User: The target is a gamma-glutamylcyclotransferase family protein from Salinisphaera shabanensis.

Target sequence: MHQVFVYGTLRPGGRNHHFMATATHLGAYTTPAAFTLLDTGPYPAALDEGKTALVGDVFTVDDDTFAALDRLEDYPVHYTRRKLATDYGDAWVYLWIAAQDPTWPVIDHGDWCRHMREHSDNS

Starting nanobody binder, numbered sequentially: QVQLVESGGGLVQPRGSLRLSCAASGFTFRIAAMSWYRQAPGKEREMVSTIILVLNRINYSDSVKGRFTISRDNAKNTVYLHMNSLKPEDTAVYYCNAYSKFIDPWGQGTQVTVSS

Folding the sequences together gives this model.
């Protein structure tokens, strides 16, 4: 079993949340203000530097689900992962390490799902 | 470079069967899920079946449950849609989709026509 902190499309209500269908939801968590959250369009990319707290959720996943997440995130090519201390213990977080597009907007409030709700009225 | 090629469509009588194939090529990263969608004239494209590859988790739309089966051949990078008990309502262009977070390509489609 692994703990994973998710801040993007894997969160409840996100496009890829169905990958988490058998996972146990431990609860919501907001990280320290140590990241940058970028809007790539269809998904967010968090950088392991900056002044933004990431809003997310912590799950416990089995080995098969964890392998599926690595595949979804194209680990270790597009995203890397590292351990992050949370209120639920250490959890893996996926962090963007591929090339960045300088036109990607910054999500200053750190909440991808809120960001997507606010911008869905424009589509 | 990235290609999805559907095949196996055609004209079939009601209660007949058909097997669609979707061959994937040109990917430089791993595909997370593969899906079949269909679109009848004047209607929006709708999901038929999805398989999350690592989990081997399969979902079907309610309209095809019990009649259609998705399967895969990892050696050929191919997924199949086995369609049984076909109805005139199943008439549509069937599209294959391969999903990764970074690219979401579609095939050109294959026509399935079930005579009324």
């Amino acid at each position: 079993m692994h703990q994973v902190f998710v801040y993007g499309t894997l969160r409840p209500g996100g496009r890829n949340h169905h990958f988490m269908a058998t996972a146990t939801h431990l609860g919501a968590y907001t990280t320290p203000a140590a990241f940058t959250l970028l809007d790539t369009g269809p998904y967010p990319a968090a950088l392991d530097e900056g002044k933004t707290a990431l809003v997310g959720d912590v799950f416990t996943v089995d080995d098969d689900t964890f392998a599926a997440l690595d595949r979804l995130e194209d680990y270790p090519v597009h995203y890397t992962r590292r351990k992050l201390a949370t209120d639920y213990g250490d959890a893996w977080v996926y962090l963007w390490i591929a090339a960045q597009d300088p036109t990607w907007p910054v999500i200053d409030h750190g909440d991808w799902c809120r960001h997507m709700r606010e911008h869905s009225d424009n589509s | 470079q990235v290609q999805l090629v559907e095949s196996g469509g055609g004209l079939v009588q009601p209660r007949g069967s058909l097997r669609l194939s979707c061959a994937a090529s040109g990917f430089t990263f791993r595909i997370a899920a593969m899906s079949w969608y269909r679109q009848a004239p004047g209607k929006e494209r709708e999901m038929v079946s999805t398989i999350i590859l690592v989990l081997n988790r399969i979902n079907y739309s309610d309209s095809v449950k019990g009649r259609f089966t998705i399967s895969r051949d990892n050696a050929k990078n191919t997924v199949y849609l086995h369609m049984n008990s076909l109805k005139p309502e199943d008439t549509a262009v069937y599209y294959c989709n391969a999903y990764s977070k970074f690219i979401d390509p579609w095939g050109q489609g294959t026509q399935v026509t079930v005579s009324s």

Expert: All structures here are computed, and each mutation's effect on binding is inferred from those predictions rather than measured.

User: The binder's Leu55, in CDR2, packs against target Asp64 and Ala68. Should I expect Leu55Gln to change binding?

Expert: Yes, predicted binding is far weaker. The candidate has no reliable pose, so contacts cannot explain why. The starting design remains the running best.

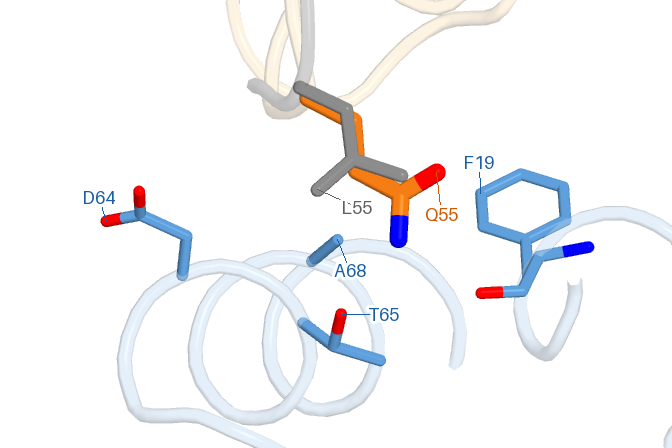
Leu55Gln overlaid on the earlier pose near target Phe19, Asp64, Thr65 and Ala68, with the old side chain gray, the new one orange and target residues blue. Dashes in these pictures mark polar contacts in a single prediction; the description keeps to bonds found in a majority of the models.

User: Phe29, in CDR1, only grazes target Asp74. Does predicted binding survive Phe29Asp?

Expert: Yes, and it improves. Asp29's backbone hydrogen-bonds to target Arg71. Binder Ala32 now packs on Arg71 and Lys101 forms a backbone hydrogen bond with target Leu72, though the binder loses bonds to target Tyr79 and Arg15. Replacing the bulky ring may let CDR1 settle against that helix. This becomes the running best.

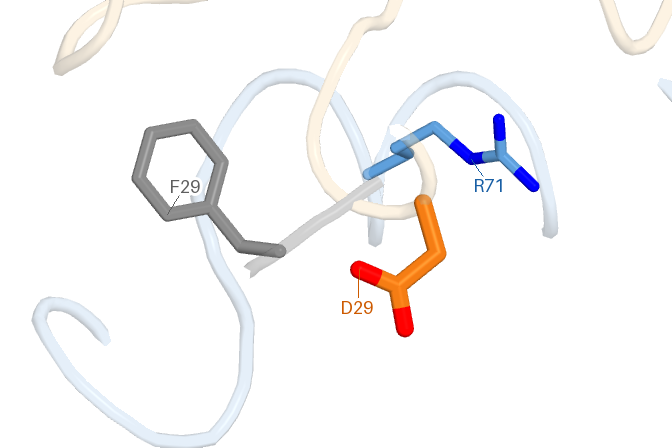
Phe29Asp beside target Arg71, with the old binder overlaid on the new pose.

User: Leu55 now touches target Asp64, Thr65 and Ala68. Would Leu55Gln bind any differently from this running best?

Expert: Essentially no differently, as predicted. Glutamine keeps that packing and hydrogen-bonds to target Thr65 and the backbone of Phe19. Perhaps a better-seated CDR1 makes the binder less reliant on leucine, so the same mutation costs less. Leu55 stays.

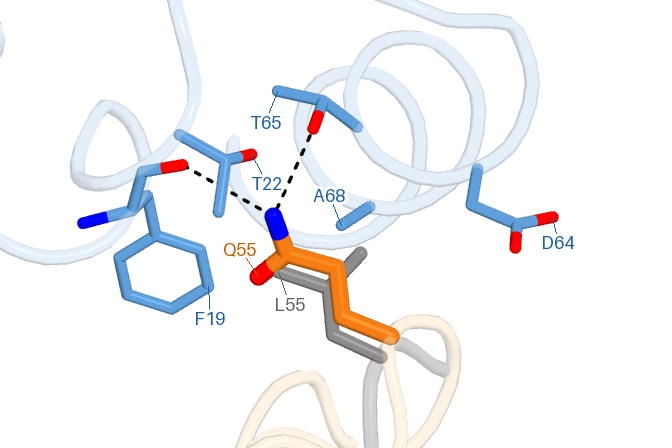
Leu55Gln with target Phe19, Thr22, Asp64, Thr65 and Ala68.

User: Tyr99, in CDR3, lies against target Arg15 and Leu72 and hydrogen-bonds to Asn16. What should I expect from Tyr99His?

Expert: A large change for the worse in predicted binding, with no dependable pose. Histidine's smaller ring may fail to span the space between those target residues. Tyr99 stays.

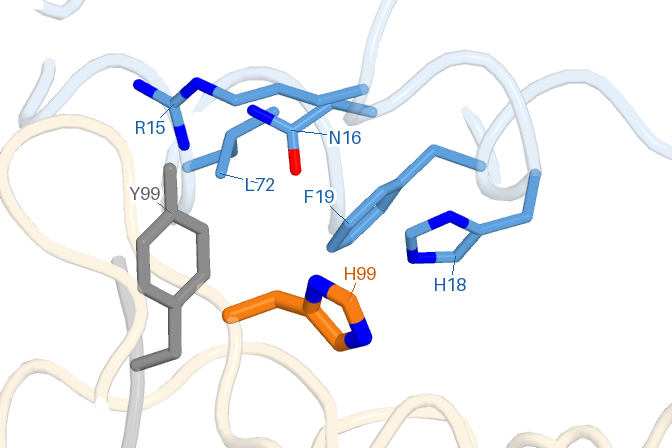
Tyr99His with target Arg15, Asn16, His18, Phe19 and Leu72.

User: Lys101, in CDR3, forms a salt bridge with target Glu73, packs on Tyr43 and Leu72, and bonds to Leu72 backbone to backbone. Does binding survive Lys101Gln intact?

Expert: No, it is predicted to weaken. Glutamine keeps the backbone bond and hydrogen-bonds to target Asn16 and Glu73, but a neutral amide probably cannot make up for the lost charge pair. Lysine is kept.

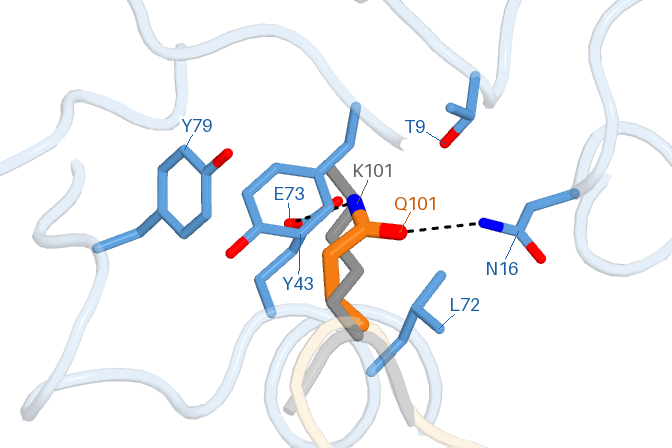
Lys101Gln with target Thr9, Asn16, Tyr43, Leu72, Glu73 and Tyr79.

User: Back at Tyr99, with its contacts to target Arg15, Asn16 and Leu72, would Tyr99Asp bind any differently?

Expert: Yes, far more weakly in the prediction, again without a trustworthy pose. Aspartate could in principle pair with target Arg15, but this result and histidine's suggest that the site needs tyrosine's reach and broad ring. The running best stands.

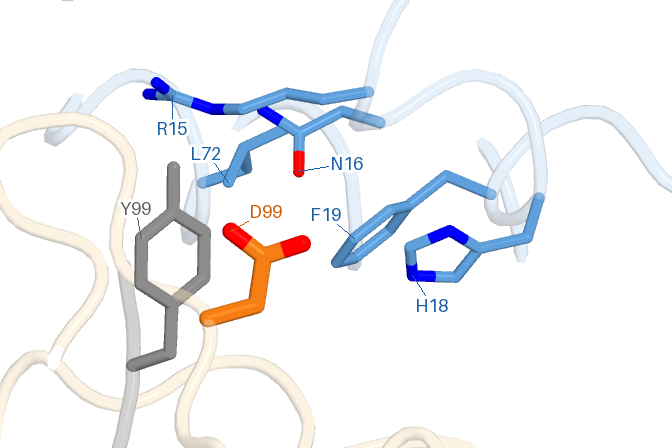
Tyr99Asp with target Arg15, Asn16, His18, Phe19 and Leu72.

User: Ile52, in CDR2, rests on target His18 and Phe19. Should I expect Ile52Trp to leave binding intact or change it?

Expert: Change it, much for the worse, and the prediction settles on no convincing pose. Tryptophan may be too large for a spot where isoleucine already meets the target's rings. Ile52 stays.

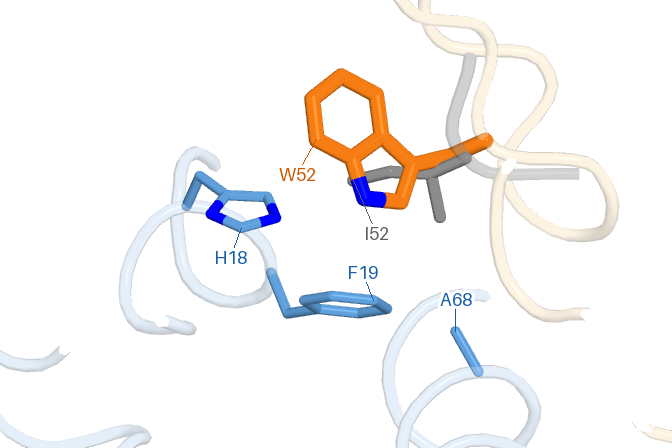
Ile52Trp with target His18, Phe19 and Ala68.

User: Ala33, in CDR1, just brushes target Phe19. Does binding hold up with Ala33Glu?

Expert: Yes, and predicted binding improves greatly. Glutamate forms a salt bridge with target Arg15, hydrogen-bonds to His18 and packs on His18 and Phe19. It seems to fill space alanine left empty while delivering a negative charge to suitable partners. Glu33 joins Asp29 in the running best.

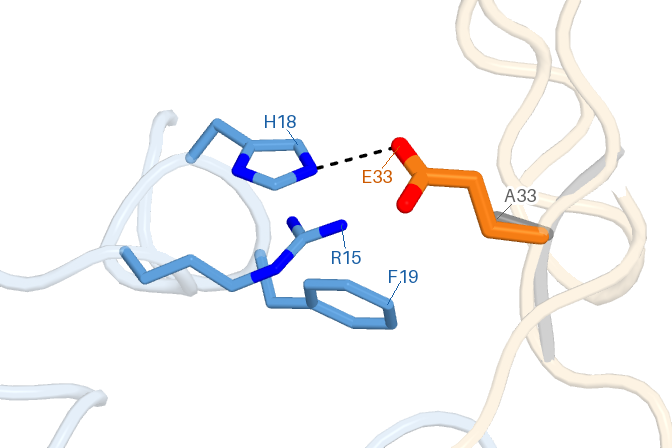
Ala33Glu with target Arg15, His18 and Phe19.

User: Thr28, also in CDR1, has no lasting contact with the target. Would Thr28Trp make any difference?

Expert: Yes, it is predicted to bind more strongly. Trp28's backbone hydrogen-bonds to target Arg71, while binder Tyr99 loses its packing on target Asn16. Since the new bond uses the backbone, the ring may help indirectly by shaping the loop. Trp28 is carried forward.

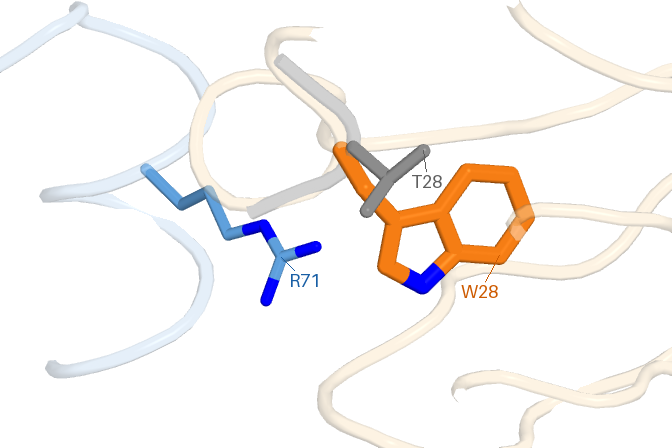
Thr28Trp beside target Arg71.

User: Ser100, in CDR3, sits against target Leu72. Should I expect Ser100Arg to change binding?

Expert: Yes, for the worse, by the prediction. Arginine keeps that contact and gains a salt bridge with target Asp74. However, binder Trp28 loses its bond to target Arg71, and Lys101 loses a backbone bond to target Tyr43 and its packing on Leu72. The longer side chain probably displaces its neighbors. Ser100 stays.

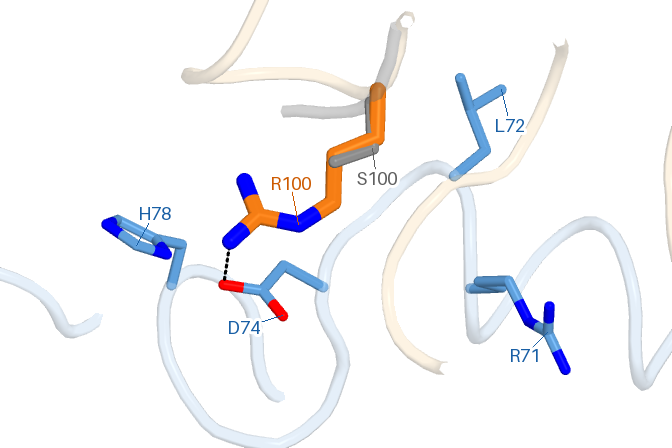
Ser100Arg with target Arg71, Leu72, Asp74 and His78.

User: Leu53, in CDR2, makes only glancing contact with target Arg71. Does binding survive Leu53Gly intact?

Expert: No, predicted binding drops sharply. Glycine makes no steady target contact, Trp28's bond to target Arg71 and Glu33's bridge to target Arg15 disappear, and Ile52 leaves target His18. Leucine may brace the binder's loops, so it is kept.

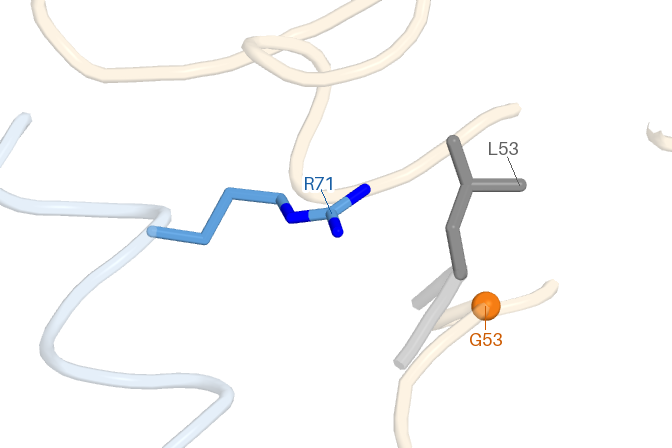
Leu53Gly beside target Arg71.

User: Would Leu53Tyr, at that same light contact with target Arg71, bind differently from the running best?

Expert: Yes, far more weakly, as modelled. Tyrosine also only grazes Arg71. Binder Phe102 gains packing, but the backbone bonds from Trp28 to target Arg71 and from Lys101 to target Tyr43 are lost. With both smaller and larger residues faring badly, leucine's particular shape seems to matter. It stays.

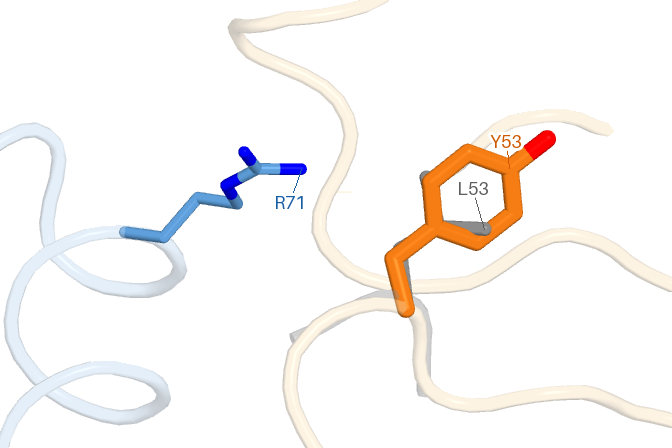
Leu53Tyr beside target Arg71.

User: Ile31, in CDR1, hydrogen-bonds to target Arg71 through its backbone. What should I expect from Ile31Glu?

Expert: A large predicted loss. Its own backbone bond persists, but Trp28's is gone, Ala32 comes off target Arg71, and Glu33 comes off target Phe19. Isoleucine's hydrophobic side chain probably supports CDR1 in a way a charged one cannot. Ile31 remains.

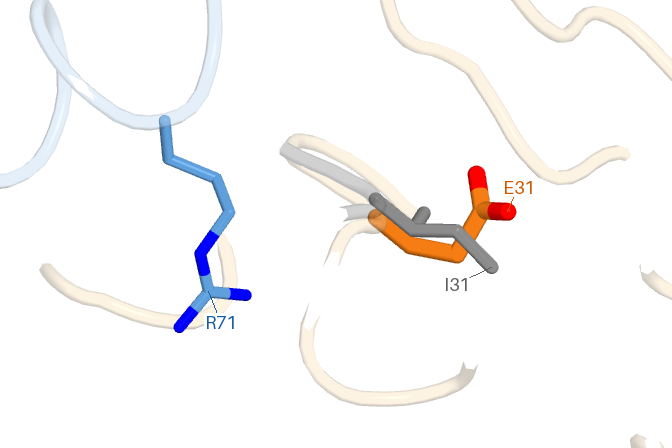
Ile31Glu beside target Arg71.

User: Trp28 also bonds to target Arg71 by its backbone. Does binding survive Trp28Ile intact?

Expert: No, it weakens in the prediction. Isoleucine has no persistent target contact, and Lys101 loses its bond to target Tyr43. Threonine and isoleucine both branch close to the backbone, and may suit this loop's shape less well than tryptophan, which is retained.

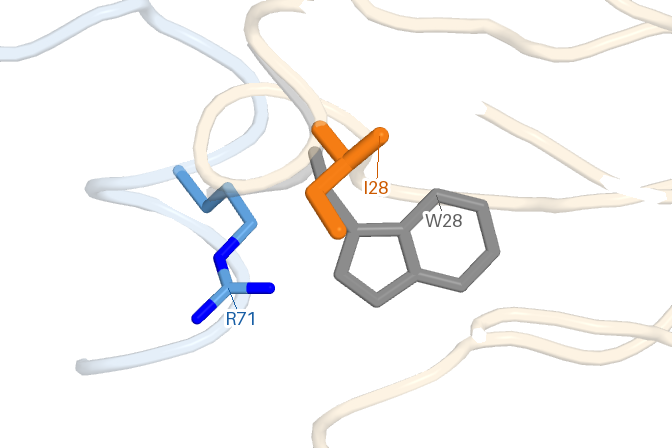
Trp28Ile beside target Arg71.

User: Arg30, in CDR1, forms a salt bridge with target Asp74. Would Arg30Tyr bind any differently?

Expert: Yes, predicted binding is weaker. Tyrosine merely skims target Arg71, Asp74 and His78. Binder Ala32, Glu33 and Tyr99 each lose some packing, despite gains elsewhere. The missing charge pair is the likely cause, and Arg30 stays.

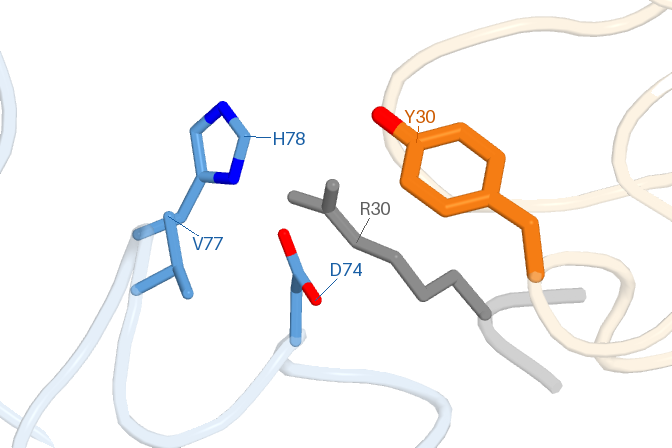
Arg30Tyr with target Asp74, Val77 and His78.

User: Returning to Ser100 and its contact with target Leu72, should I expect Ser100Tyr to change binding?

Expert: Yes, predicted binding is much worse. Tyrosine leaves Leu72 and hardly reaches target Asp74. Trp28 and Lys101 lose their bonds to target Arg71 and Tyr43, and Glu33 loses its salt bridge. As with arginine, there appears to be too little room, so serine stays.

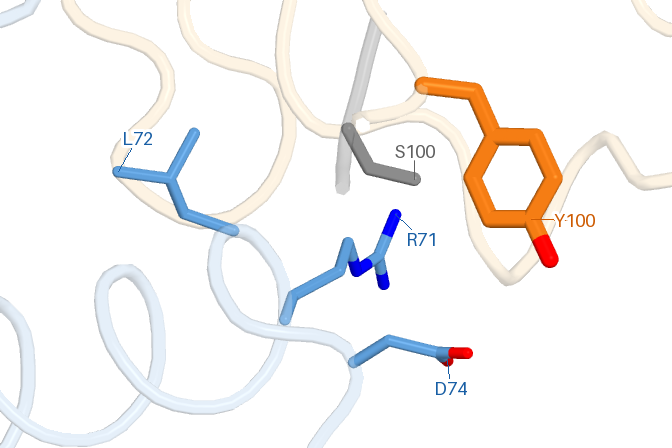
Ser100Tyr with target Arg71, Leu72 and Asp74.

User: Does binding hold up with Arg30Thr, which replaces the arginine paired with target Asp74?

Expert: No, it is predicted to weaken. Threonine makes no stable target contact, and binder Ala32, Glu33 and Ser100 lose packing. Neither neutral replacement matches arginine, suggesting that its charge and reach help hold CDR1 down. The running best is unchanged.

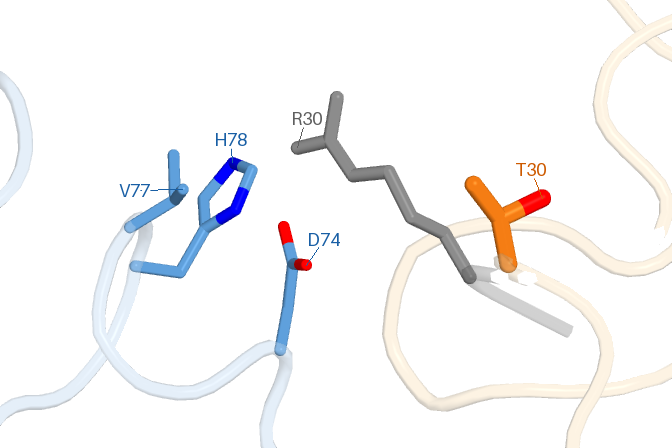
Arg30Thr with target Asp74, Val77 and His78.

User: Val54, in CDR2, packs against target Ala67, Ala68 and Arg71. Would Val54Tyr bind any differently?

Expert: Yes, far more weakly, according to the prediction. Tyrosine keeps those contacts and adds a hydrogen bond to Arg71, but Glu33 loses its bridge to target Arg15 and Lys101 loses contacts with target Tyr43 and Tyr79. A large ring against this helix may tilt the whole binder. Val54 stays.

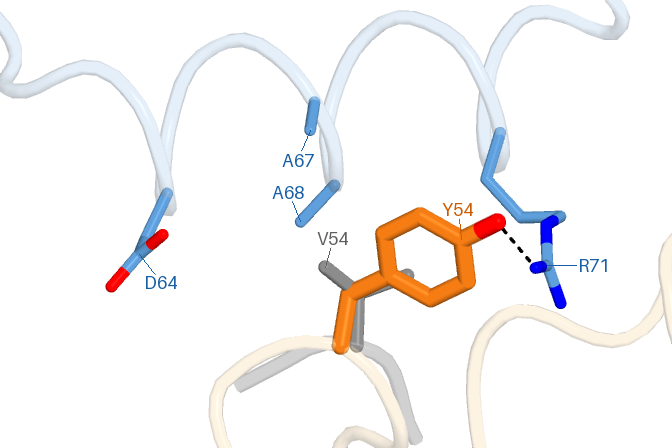
Val54Tyr with target Asp64, Ala67, Ala68 and Arg71.

User: Which design is best overall?

Expert: The one carrying Thr28Trp, Phe29Asp and Ala33Glu. It has a confidently modelled interface and is predicted to bind far better than the start.

Its sequence is: QVQLVESGGGLVQPRGSLRLSCAASGFWDRIAEMSWYRQAPGKEREMVSTIILVLNRINYSDSVKGRFTISRDNAKNTVYLHMNSLKPEDTAVYYCNAYSKFIDPWGQGTQVTVSS

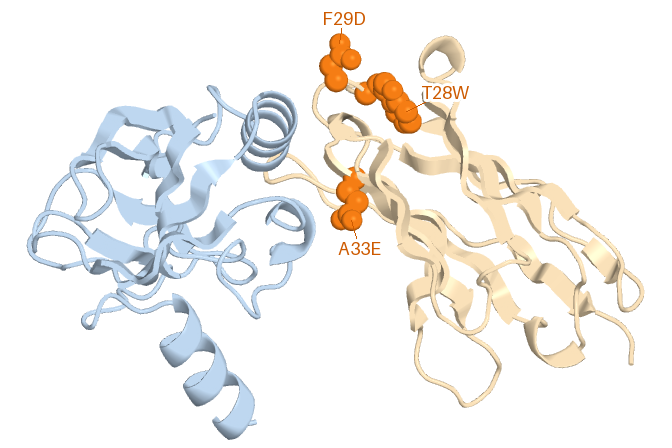
The whole final complex, with the target pale blue, the binder pale orange and side chains that differ from the start as orange spheres.

User: What does this target want from a binder?

Expert: The predictions favor a CDR1 that presents its backbone to target Arg71, here through Trp28, Asp29 and Ile31. They also favor matched charges: binder Glu33, the largest gain, at target Arg15 and His18, Arg30 at target Asp74, and Lys101 at target Glu73.

Compact hydrophobic side chains suit the target's helices, with binder Ile52 on target His18 and Phe19, and Val54 on target Ala67, Ala68 and Arg71. Position 99 favors tyrosine against target Arg15 and Leu72, and position 100 a small residue. Leu53 and Ile31 seem to support the loops, while position 55 tolerates glutamine only once Asp29 is present. Binder Ala32, Arg57 and Phe102 also contact the target but are untested.

The predictions argue against adding bulk at 52, 53, 54 or 100, shrinking Leu53 or Tyr99, putting an acid at 31, or neutralizing 30 or 101. A new salt bridge or hydrogen bond is no predicted gain when it comes at the cost of those already holding the loops in place.